# A helical minibinder against a fungal metallo-beta-lactamase domain

The starting design is an 80-residue helical minibinder: GIREFLRALEDYYRRADEDDPQDRFVLEFMAFVLLSAVRNDGDPDDDDEDEIEDLFARVSSSDDLFDVVAEVIDFVRRLV

Its target is a metallo-beta-lactamase domain-containing protein from Dikarya: MASIAAKDNESPTQPQSKTHINTLTRRPLLIHLNADTTWLLSLPIPPSQPSIRLYNHILIDPWLRGGQSDVARFFSRQWHATPSACQSIDDIESIIQAIEAAAAEDPPGLVDGELLSTRQDSHALDKSMDSIDAVIVSHEFTDHMHKDTLMEIPPQVPIFASTKAADIIRSWKRFHTVLEIPRFEGDWRKSSVSPLPEWLGISRVAYAGADMLYYHSAVMIAFSSGGQEGEAVIYTPHGISPDDVTPVAEAKPKLRTLALLHGLQDIKLGAQLNMGAHNGLKVQRLLRAGHWIGTHDEVKNGGGIVSWFLNRKMISLQEAIERDKIEREADGRGSKGTKFVSLADLRSREVENGQLVILE

Predicted structure:
């Protein structure tokens, strides 16, 4: 009896220690729901938490279909140039149900890089498994908070928004819980405020002083996966100054940046709006994210008076590397940090409209 | 142009509700665009550049946004 028990614990036919560590550890999932700002981030619920669901599902900057305008259509008007892979909140709820069903399989049925439509076809049987747990709105422009899209979301879903976005959303008088995203001050756990679970925090990384339109900040989604260090996803659709992310690099408890969502395109409207790939490279040097993923790079169909003054410049990652090399050589005396000599050094990933990626 | 932006801001300002957060955001955005256009295309003198900088800062602070937007409108009218 004792030798049989020892054999079972050591048997190669049942390698419990390998299977337990490798196959039972779930990693965050990220899905690009449109070609631009809208993402679904699915974070594994720690095994110590009682739950019938395996993930906490966070919807980021919802705009699925229809036109958006920030004043009136004569002034600023835009549409997606490519139809969003996900066309409605019902489609998102079906995706969530499919994720939960596939992850419950043994082994899990999730496939890195899988396109959205394949996931939607398979397993929509139990509606209790399809709930969006939270919505993040990073900015008050309507391509980050498209009203018609948000009105499809059940009113009980909590909304976490920047200050001005929160005020606008509250004025619609639809949602039961609209919270301002607190500023990150060094300890991500202080942003784990109800209704978030203690293992999950949402905070804003920003310059402390005035910023035109509050445009150049980041939302940090920080979480525990059972270790002593936290992990973070940094979402900055317009770019953030490298100096402003220093508090993340210096965080206590320590944070590992799992993913950086930072776009490649420079956009100006008189002043700098979207900071592109050159800025993203500087941020990546400080954060050293496991994955650098582009966001907010769709060149949309558009019109209105504002389009007369918009200037767009796509900067490839290779161009960003070359410009960084030139600038570091010119700056010589004070320039420290990681040299990026190849695309592999950047740890960049493309995530197309409808793709699912596993953030390992 | 600048005249078209000014007219659009004037029209919106007349009908905006001071207590509506959406109207407040729209006025802030339109004022930003108009000031940016004046700085880049309007050829301001040194005194005008100082006023543009002051107005940019005050639009961003938003405590008295409607008063600041009225000042932006009056300032740009004098330039065009």
């Amino acid at each position: 009896m004792a030798s049989i028990a020892a054999k079972d614990n050591e048997s190669p036919t049942q390698p419990q220690s390998k299977t337990h560590i490798n196959t039972l550890t779930r990693r965050p999932l990220l899905i690009h729901l449109n070609a631009d700002t809208t993402w679904l981030l699915s974070l594994p619920i720690p095994p110590s938490q009682p739950s019938i669901r395996l993930y906490n599902h966070i919807l980021i900057d919802p705009w699925l279909r229809g036109g958006q305008s920030d004043v009136a259509r004569f002034f600023s008007r835009q549409w997606h140039a490519t139809p969003s892979a996900c066309q409605s909140i019902d489609d998102i709820e079906s995706i969530i149900q499919a994720i939960e069903a596939a992850a419950a399989e043994d082994p899990p049925g999730l496939v890195d890089g899988e396109l959205l439509s394949t996931r939607q076809d398979s397993h929509a049987l139990d509606k209790s498994m399809d709930s969006i747990d939270a919505v993040i709105v990073s900015h008050e422009f309507t391509d980050h908070m498209h009203k018609d899209t948000l009105m499809e979301i059940p009113p009980q879903v909590p909304i976490f928004a920047s200050t001005k976005a929160a005020d606008i959303i509250r004025s619609w008088k639809r949602f039961h819980t609209v919270l301002e995203i607190p500023r990150f001050e060094g300890d991500w756990r202080k942003s784990s405020v109800s209704p978030l679970p203690e293992w999950l925090g949402i905070s804003r990384v920003a310059y402390a002083g005035a910023d035109m339109l509050y445009y150049h900040s980041a939302v940090m989604i920080a979480f525990s996966s059972g270790g002593q260090e936290g992990e973070a996803v940094i979402y900055t659709p317009h770019g953030i100054s490298p100096d402003d992310v220093t508090p993340v690099a210096e965080a206590k408890p320590k944070l590992r940046t799992l993913a950086l969502l930072h776009g490649l395109q420079d956009i100006k409207l008189g002043a700098q709006l979207n900071m592109g790939a050159h800025n993203g490279l500087k941020v990546q040097r400080l954060l050293r994210a496991g994955h650098w993923i582009g966001t907010h790079d769709e060149v949309k169909n558009g019109g209105g008076i504002v389009s007369w003054f918009l200037n767009r410049k796509m900067i490839s990652l290779q161009e960003a590397i070359e410009r960084d090399k030139i600038e570091r050589e010119a700056d010589g005396r004070g320039s420290k940090g990681t040299k990026f000599v190849s695309l592999a050094d950047l740890r960049s990933r493309e995530v197309e409209n409808g793709q699912l990626v596993i953030l390992e | 142009g600048i005249r078209e932006f000014l007219r659009a801001l004037e029209d919106y300002y007349r009908r905006a509700d001071e207590d509506d957060p959406q109207d407040r955001f729209v006025l802030e955005f339109m004022a930003f665009v108009l000031l940016s256009a004046v700085r880049n295309d309007g050829d301001p003198d040194d005194d005008d550049e100082d006023e543009i900088e002051d107005l940019f800062a005050r639009v961003s602070s938003s405590d008295d946004l409607f008063d600041v937007v009225a000042e932006v409108i009056d300032f740009v009218r004098r330039l065009v």

All structures and binding outcomes here are computed predictions, and none comes from an experiment.

The binder's second helix supplies most of the interface, laying Phe25, Phe29, Phe32 and Val33 across target loops that carry Phe75, Phe141, Met212, Leu213 and Leu269. Its first helix meets the target's Phe74 and a helical patch of Ile305, Trp308 and Phe309, while its third reaches target Met212. This design is the initial running best.

## The flanking helices and the start of helix 2

The first variant puts methionine in place of Ala8, tryptophan in place of Met30, and tyrosine in place of both Phe56 and Ser60. Ala8 touches target Phe74, Met30 meets target Val71 and Phe75, and Phe56 rests on target Met212, which Ser60 grazes. Predicted binding is reduced, and the binder cannot be placed reliably. Every replacement adds bulk, so crowding is possible.

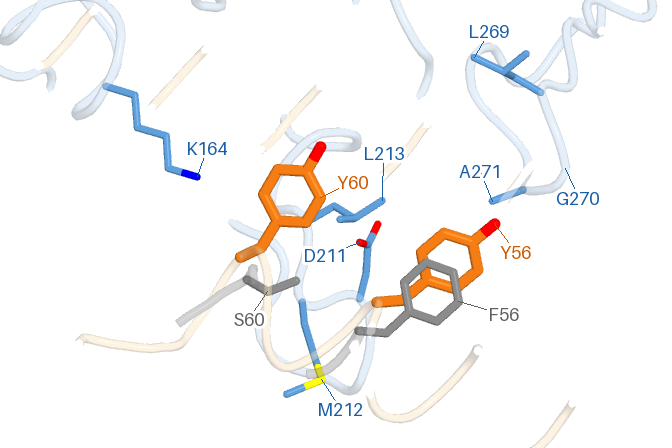
Tyrosine in place of Phe56 and Ser60 near target Asp211 and Met212, with old side chains gray, new ones orange and target residues blue. In every panel, a dashed line is a polar contact in that particular model; some don't hold up in repeat predictions, and the text doesn't count them.

Next come threonine in place of Phe25, which lies against target Glu140, Phe141 and Ile168, and tyrosine in place of Asp41, which brushes target Phe309. The pair reduces predicted binding. No dependable pose emerges, though threonine may cover less surface than the ring.

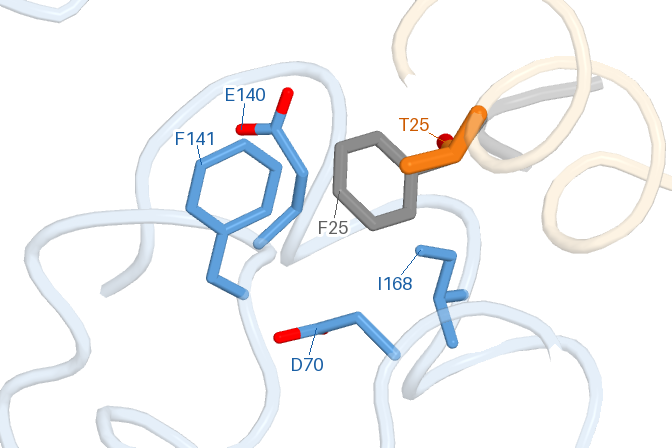
Threonine in place of Phe25, beside target Glu140, Phe141 and Ile168.

Another variant has tryptophan in place of that same Phe25 and tyrosine in place of Glu28, which forms a salt bridge with target Lys164 and touches target Leu213. Predicted binding is reduced. The new contacts are uncertain, but losing the charge pair could contribute.

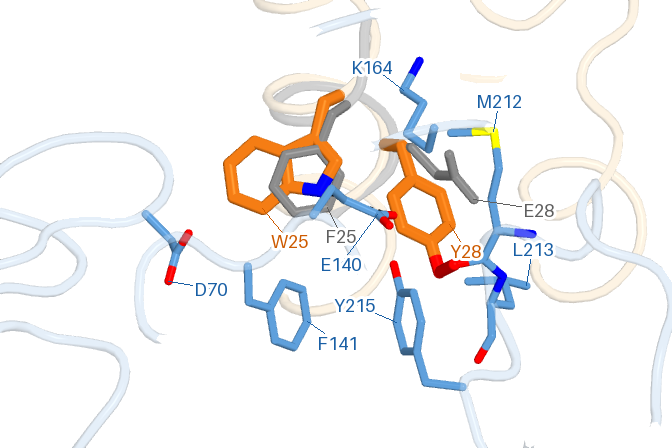
Tryptophan in place of Phe25 and tyrosine in place of Glu28, near target Phe141 and Lys164.

## The middle of helix 2 and its neighbours

Tyrosine in place of Phe29 comes with tryptophan in place of Phe32. Phe29 sits among target Asp70, Phe75, Phe141 and Leu269, and Phe32 among target Met212, Leu213, Ala271 and Leu273. Predicted binding is essentially unchanged, so neither replacement is kept. These positions may tolerate other aromatic rings, although the pose is unresolved.

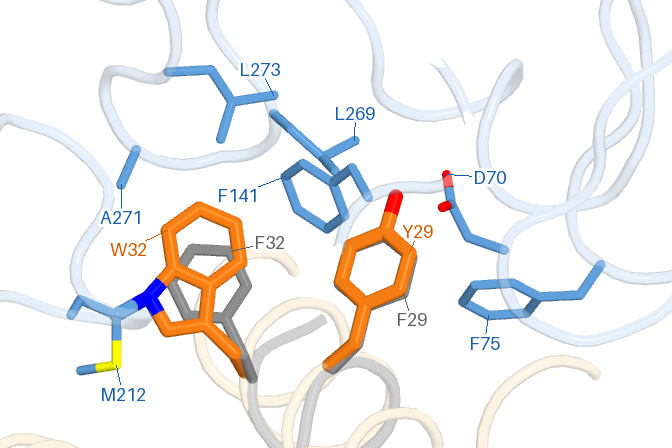
Tyrosine in place of Phe29 and tryptophan in place of Phe32, near target Phe75, Phe141 and Met212.

The next variant combines alanine in place of Gly1, tyrosine in place of both Phe25 and Phe29, and glutamine in place of Glu28. Gly1 skims target Trp308 and Phe309, both rings touch target Phe141, and Glu28 pairs with target Lys164. The result is reduced predicted binding. Glutamine cannot keep a salt bridge, but without a trustworthy pose the cause stays open.

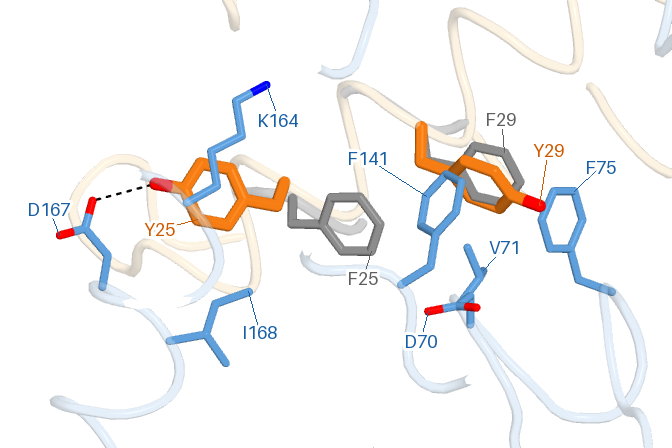
Tyrosine in place of Phe25 and Phe29, near target Val71, Phe75 and Phe141.

Glutamine in place of Glu4, which leans on target Trp308, is tried with tyrosine in place of Glu28, the partner of target Lys164. Predicted binding is reduced, with no clear placement. Removing the negative charges may matter, though neither replacement is tested alone.

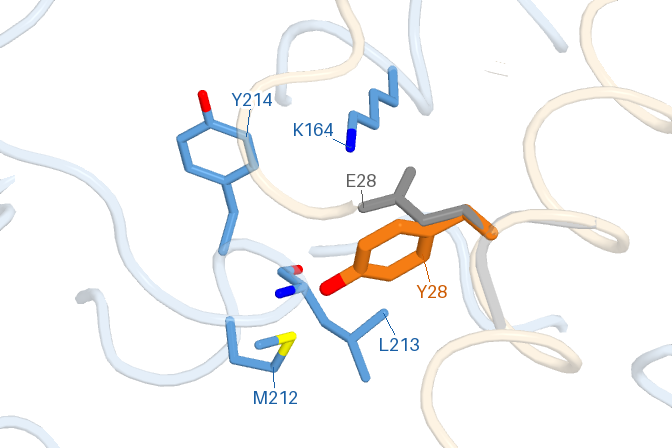
Tyrosine in place of Glu28, overlaid on the earlier pose near target Lys164 and Leu213.

A further variant carries aspartate in place of Glu4, lysine in place of both Val26 and Glu28, and alanine in place of Val33. The glutamates meet target Trp308 and Lys164, Val26 touches target Val71, and Val33 contacts target Phe75 and Leu269. Together the replacements reduce predicted binding. The geometry is uncertain, but lysine at 28 could repel target Lys164, and losing the valines could weaken nonpolar packing.

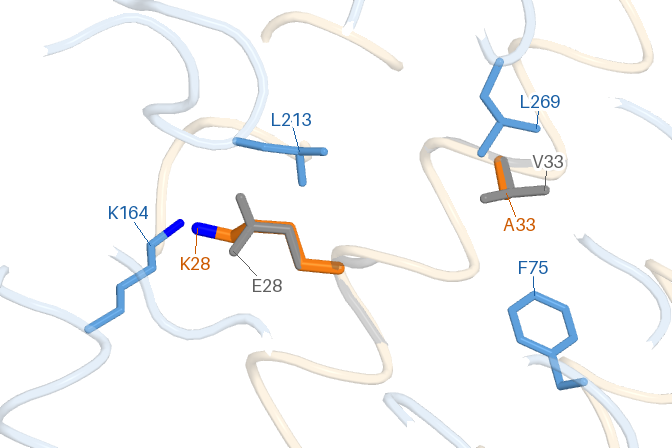
Alanine in place of Val33 and lysine in place of Glu28, overlaid on the earlier pose near target Phe75, Lys164 and Leu269.

Tyrosine in place of Phe5 accompanies leucine in place of Glu28 and asparagine in place of both Ser36 and Phe56. Phe5 nestles against target Phe75, Ile305 and Phe309, and Ser36 grazes the target's Leu269 loop. Glu28 and Phe56 meet target Lys164 and Met212, respectively. Predicted binding is reduced, and no pose is convincing. Polar groups at 5 and 56 may suit their oily surroundings poorly.

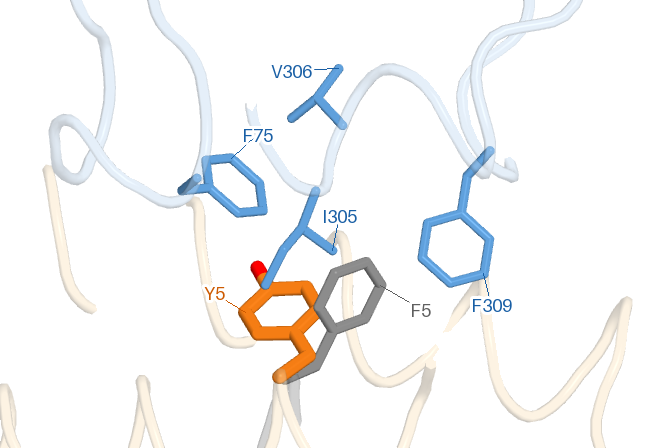
Tyrosine in place of Phe5, beside target Phe75, Ile305 and Phe309.

Then come valine in place of Glu28, methionine in place of Phe29, tyrosine in place of Phe32 and asparagine in place of Ser36. The original residues face target Lys164, Phe141, Met212 and Gly270, respectively. This combination reduces predicted binding. There are no reliable contacts to explain it, although losing the ring at 29 is one candidate.

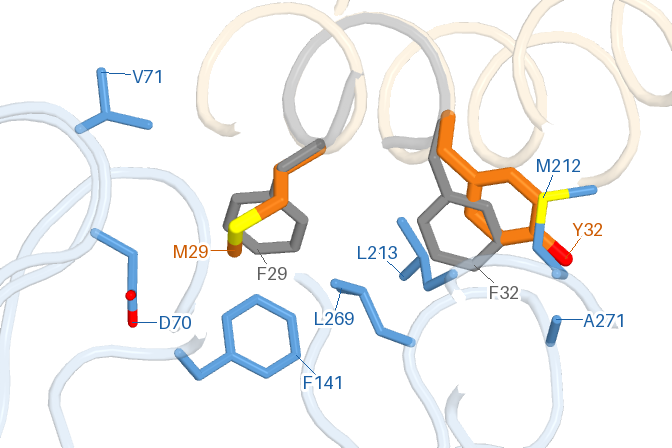
Methionine in place of Phe29 and tyrosine in place of Phe32, overlaid on the earlier pose near target Phe141 and Met212.

Another set puts histidine in place of Gly1, leucine in place of Phe29, glycine in place of Phe32 and asparagine in place of Asp41. Gly1 and Asp41 lightly contact target Phe309, while the rings cover target Phe75, Phe141 and Met212. Predicted binding is reduced and the placement is doubtful. Glycine removes a side chain and tends to destabilize helices, either of which could contribute.

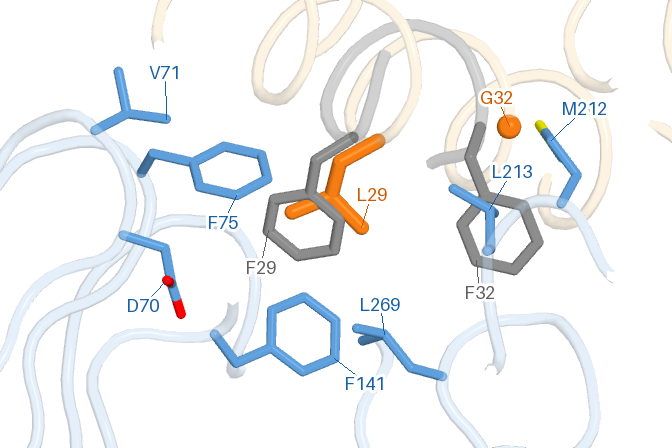
Leucine in place of Phe29 and glycine in place of Phe32, near target Phe75, Phe141 and Met212.

Tyrosine in place of Phe25 is now paired with tryptophan in place of Phe29. Both old rings touch target Phe141, with Phe25 also reaching target Ile168 and Phe29 target Leu269. Predicted binding is greatly improved, and this variant becomes the running best.

The binder shifts. Its Tyr25 rests on target Val71, and its Trp29 spans target Val71, Phe75, Phe141, Met212 and Leu213. Binder Ile2, Phe5 and Tyr12 gain contacts with target Phe309, Trp308 and Phe74, respectively. Meanwhile binder Ala8 leaves target Phe74, and binder Pro21 leaves target Asp167 and Ile168. The broad indole ring plausibly bridges the hydrophobic loops better than phenylalanine, but the credit belongs to the pair.

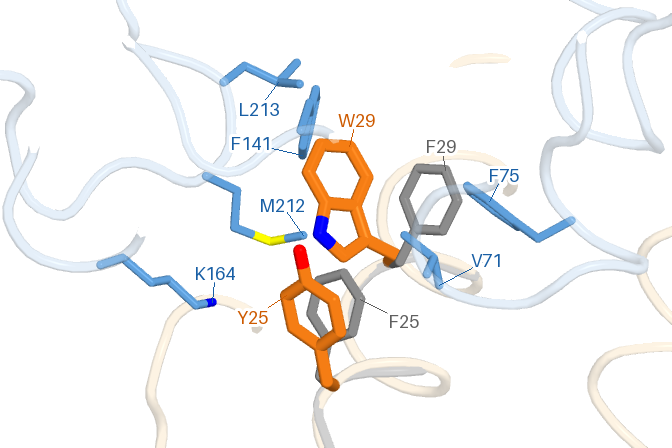
Tryptophan in place of Phe29 and tyrosine in place of Phe25, with the old binder overlaid on the new pose near target Val71, Phe141 and Met212.

## Helix 2 along the target's loops

The next variant adds tyrosine in place of Phe32, asparagine in place of Ser36, valine in place of Ala37 and alanine in place of Asn40. In the shifted pose, Phe32 lies on target Met212 and Leu213, Ala37 touches target Phe309, and Ser36 and Asn40 just reach target Gly270. Predicted binding is improved, and all four replacements join the running best.

Tyr32 keeps the ring's contacts and adds a hydrogen bond to target Asp211. Asn36 meets target Leu213 and hydrogen-bonds to the backbone of target Leu269. Val37 stays on target Phe309, and Ala40 settles against target Gly270. Elsewhere, binder Val26 gains target Phe74, while binder Val33 loses target Val306 and Phe309. The new hydrogen bonds probably help. Tyr32 and Asn36 also appear in an earlier variant with reduced predicted binding, so their value may depend on their neighbours and the pose.

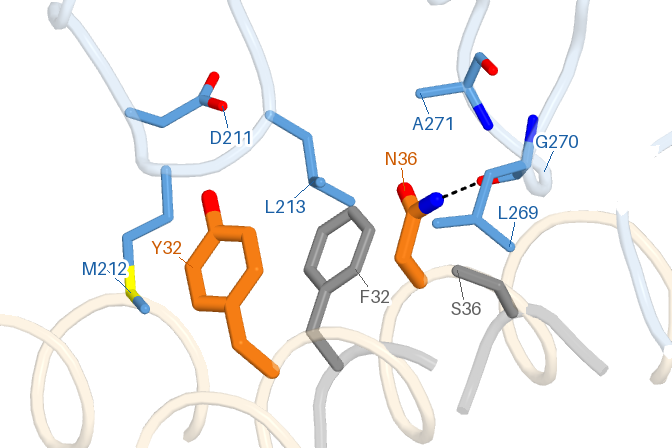
Tyrosine in place of Phe32 and asparagine in place of Ser36, near target Asp211, Leu213 and Leu269.

Tryptophan in place of both Tyr25 and Glu28 comes with glutamine in place of Trp29 and isoleucine in place of Asn36. Tyr25 touches target Val71, Glu28 now rests on target Met212, Trp29 bridges the loops, and Asn36 bonds to target Leu269. Predicted binding is sharply reduced, without a credible pose. Glutamine probably cannot fill the indole's space, and isoleucine's side chain cannot form hydrogen bonds.

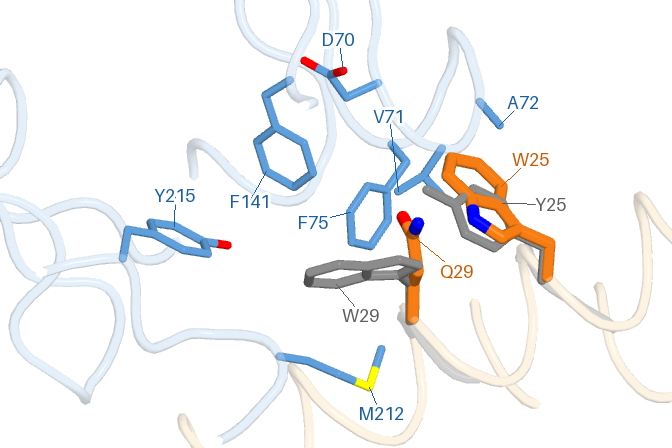
Glutamine in place of Trp29 and tryptophan in place of Tyr25, overlaid on the earlier pose near target Val71, Phe75 and Phe141.

Alanine goes in place of both Met30, which lies against target Phe74 and Phe75, and Ser60, which has no consistent target partner. Predicted binding is greatly reduced. Ala30 reaches only target Phe75, and Ala60 still lacks a partner. Binder Ala8 and Val26 gain contacts, but binder Phe5 loses target Trp308, binder Trp29 loses target Phe75, and binder Tyr32 loses its hydrogen bond. Methionine may help seat the whole interface, though an effect from position 60 cannot be excluded.

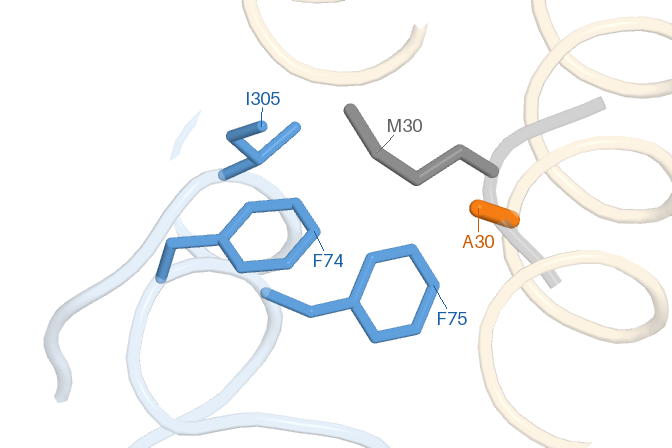
Alanine in place of Met30, beside target Phe74, Phe75 and Ile305.

Phenylalanine in place of Tyr32 and tyrosine in place of Asn36 alter the residues that hydrogen-bond to target Asp211 and Leu269. This pair strongly reduces predicted binding. Phe32 retains only target Met212, while Tyr36 lies on target Gly270 and Ala271. Losing both hydrogen bonds, along with these residues' packing against target Leu213, is a likely reason.

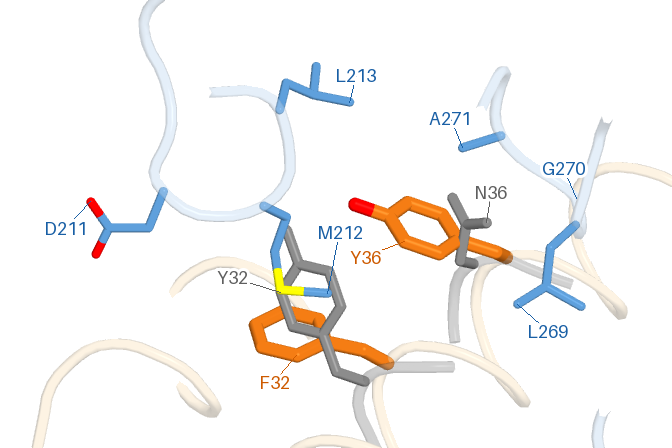
Tyrosine in place of Asn36 and phenylalanine in place of Tyr32, near target Asp211, Met212 and Gly270.

## The whole interface

The best design overall carries Tyr25, Trp29, Tyr32, Asn36, Val37 and Ala40. Its interface is confidently modelled, and its predicted binding is greatly improved over the start.

Its sequence is: GIREFLRALEDYYRRADEDDPQDRYVLEWMAYVLLNVVRADGDPDDDDEDEIEDLFARVSSSDDLFDVVAEVIDFVRRLV

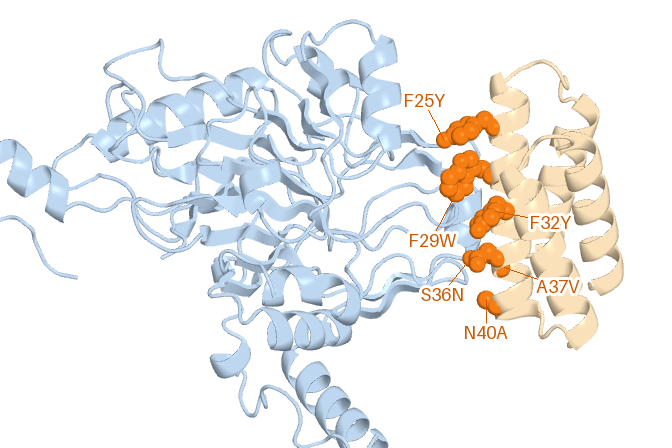
The final complex, with the target pale blue, the binder pale orange and side chains that differ from the start as orange spheres.

The predictions favor a hydrophobic core on helix 2: tryptophan at 29 bridging the target's loops, tyrosine at 25 on target Val71, a long nonpolar side chain at 30 against target Phe74 and Phe75, and valines at 26 and 33. Beside this core they favor hydrogen-bonding residues, with tyrosine at 32 for target Asp211 and asparagine at 36 for the backbone of target Leu269. Binder Phe5 and Val37 cover target Phe309, and a small alanine at 40 fits against target Gly270.

They disfavor combinations that remove the aromatic ring at 25, 29 or 32, shorten Met30, replace Glu28 or give up the hydrogen bonds at 32 and 36. Because every variant changes several residues, these preferences are best supported as combinations.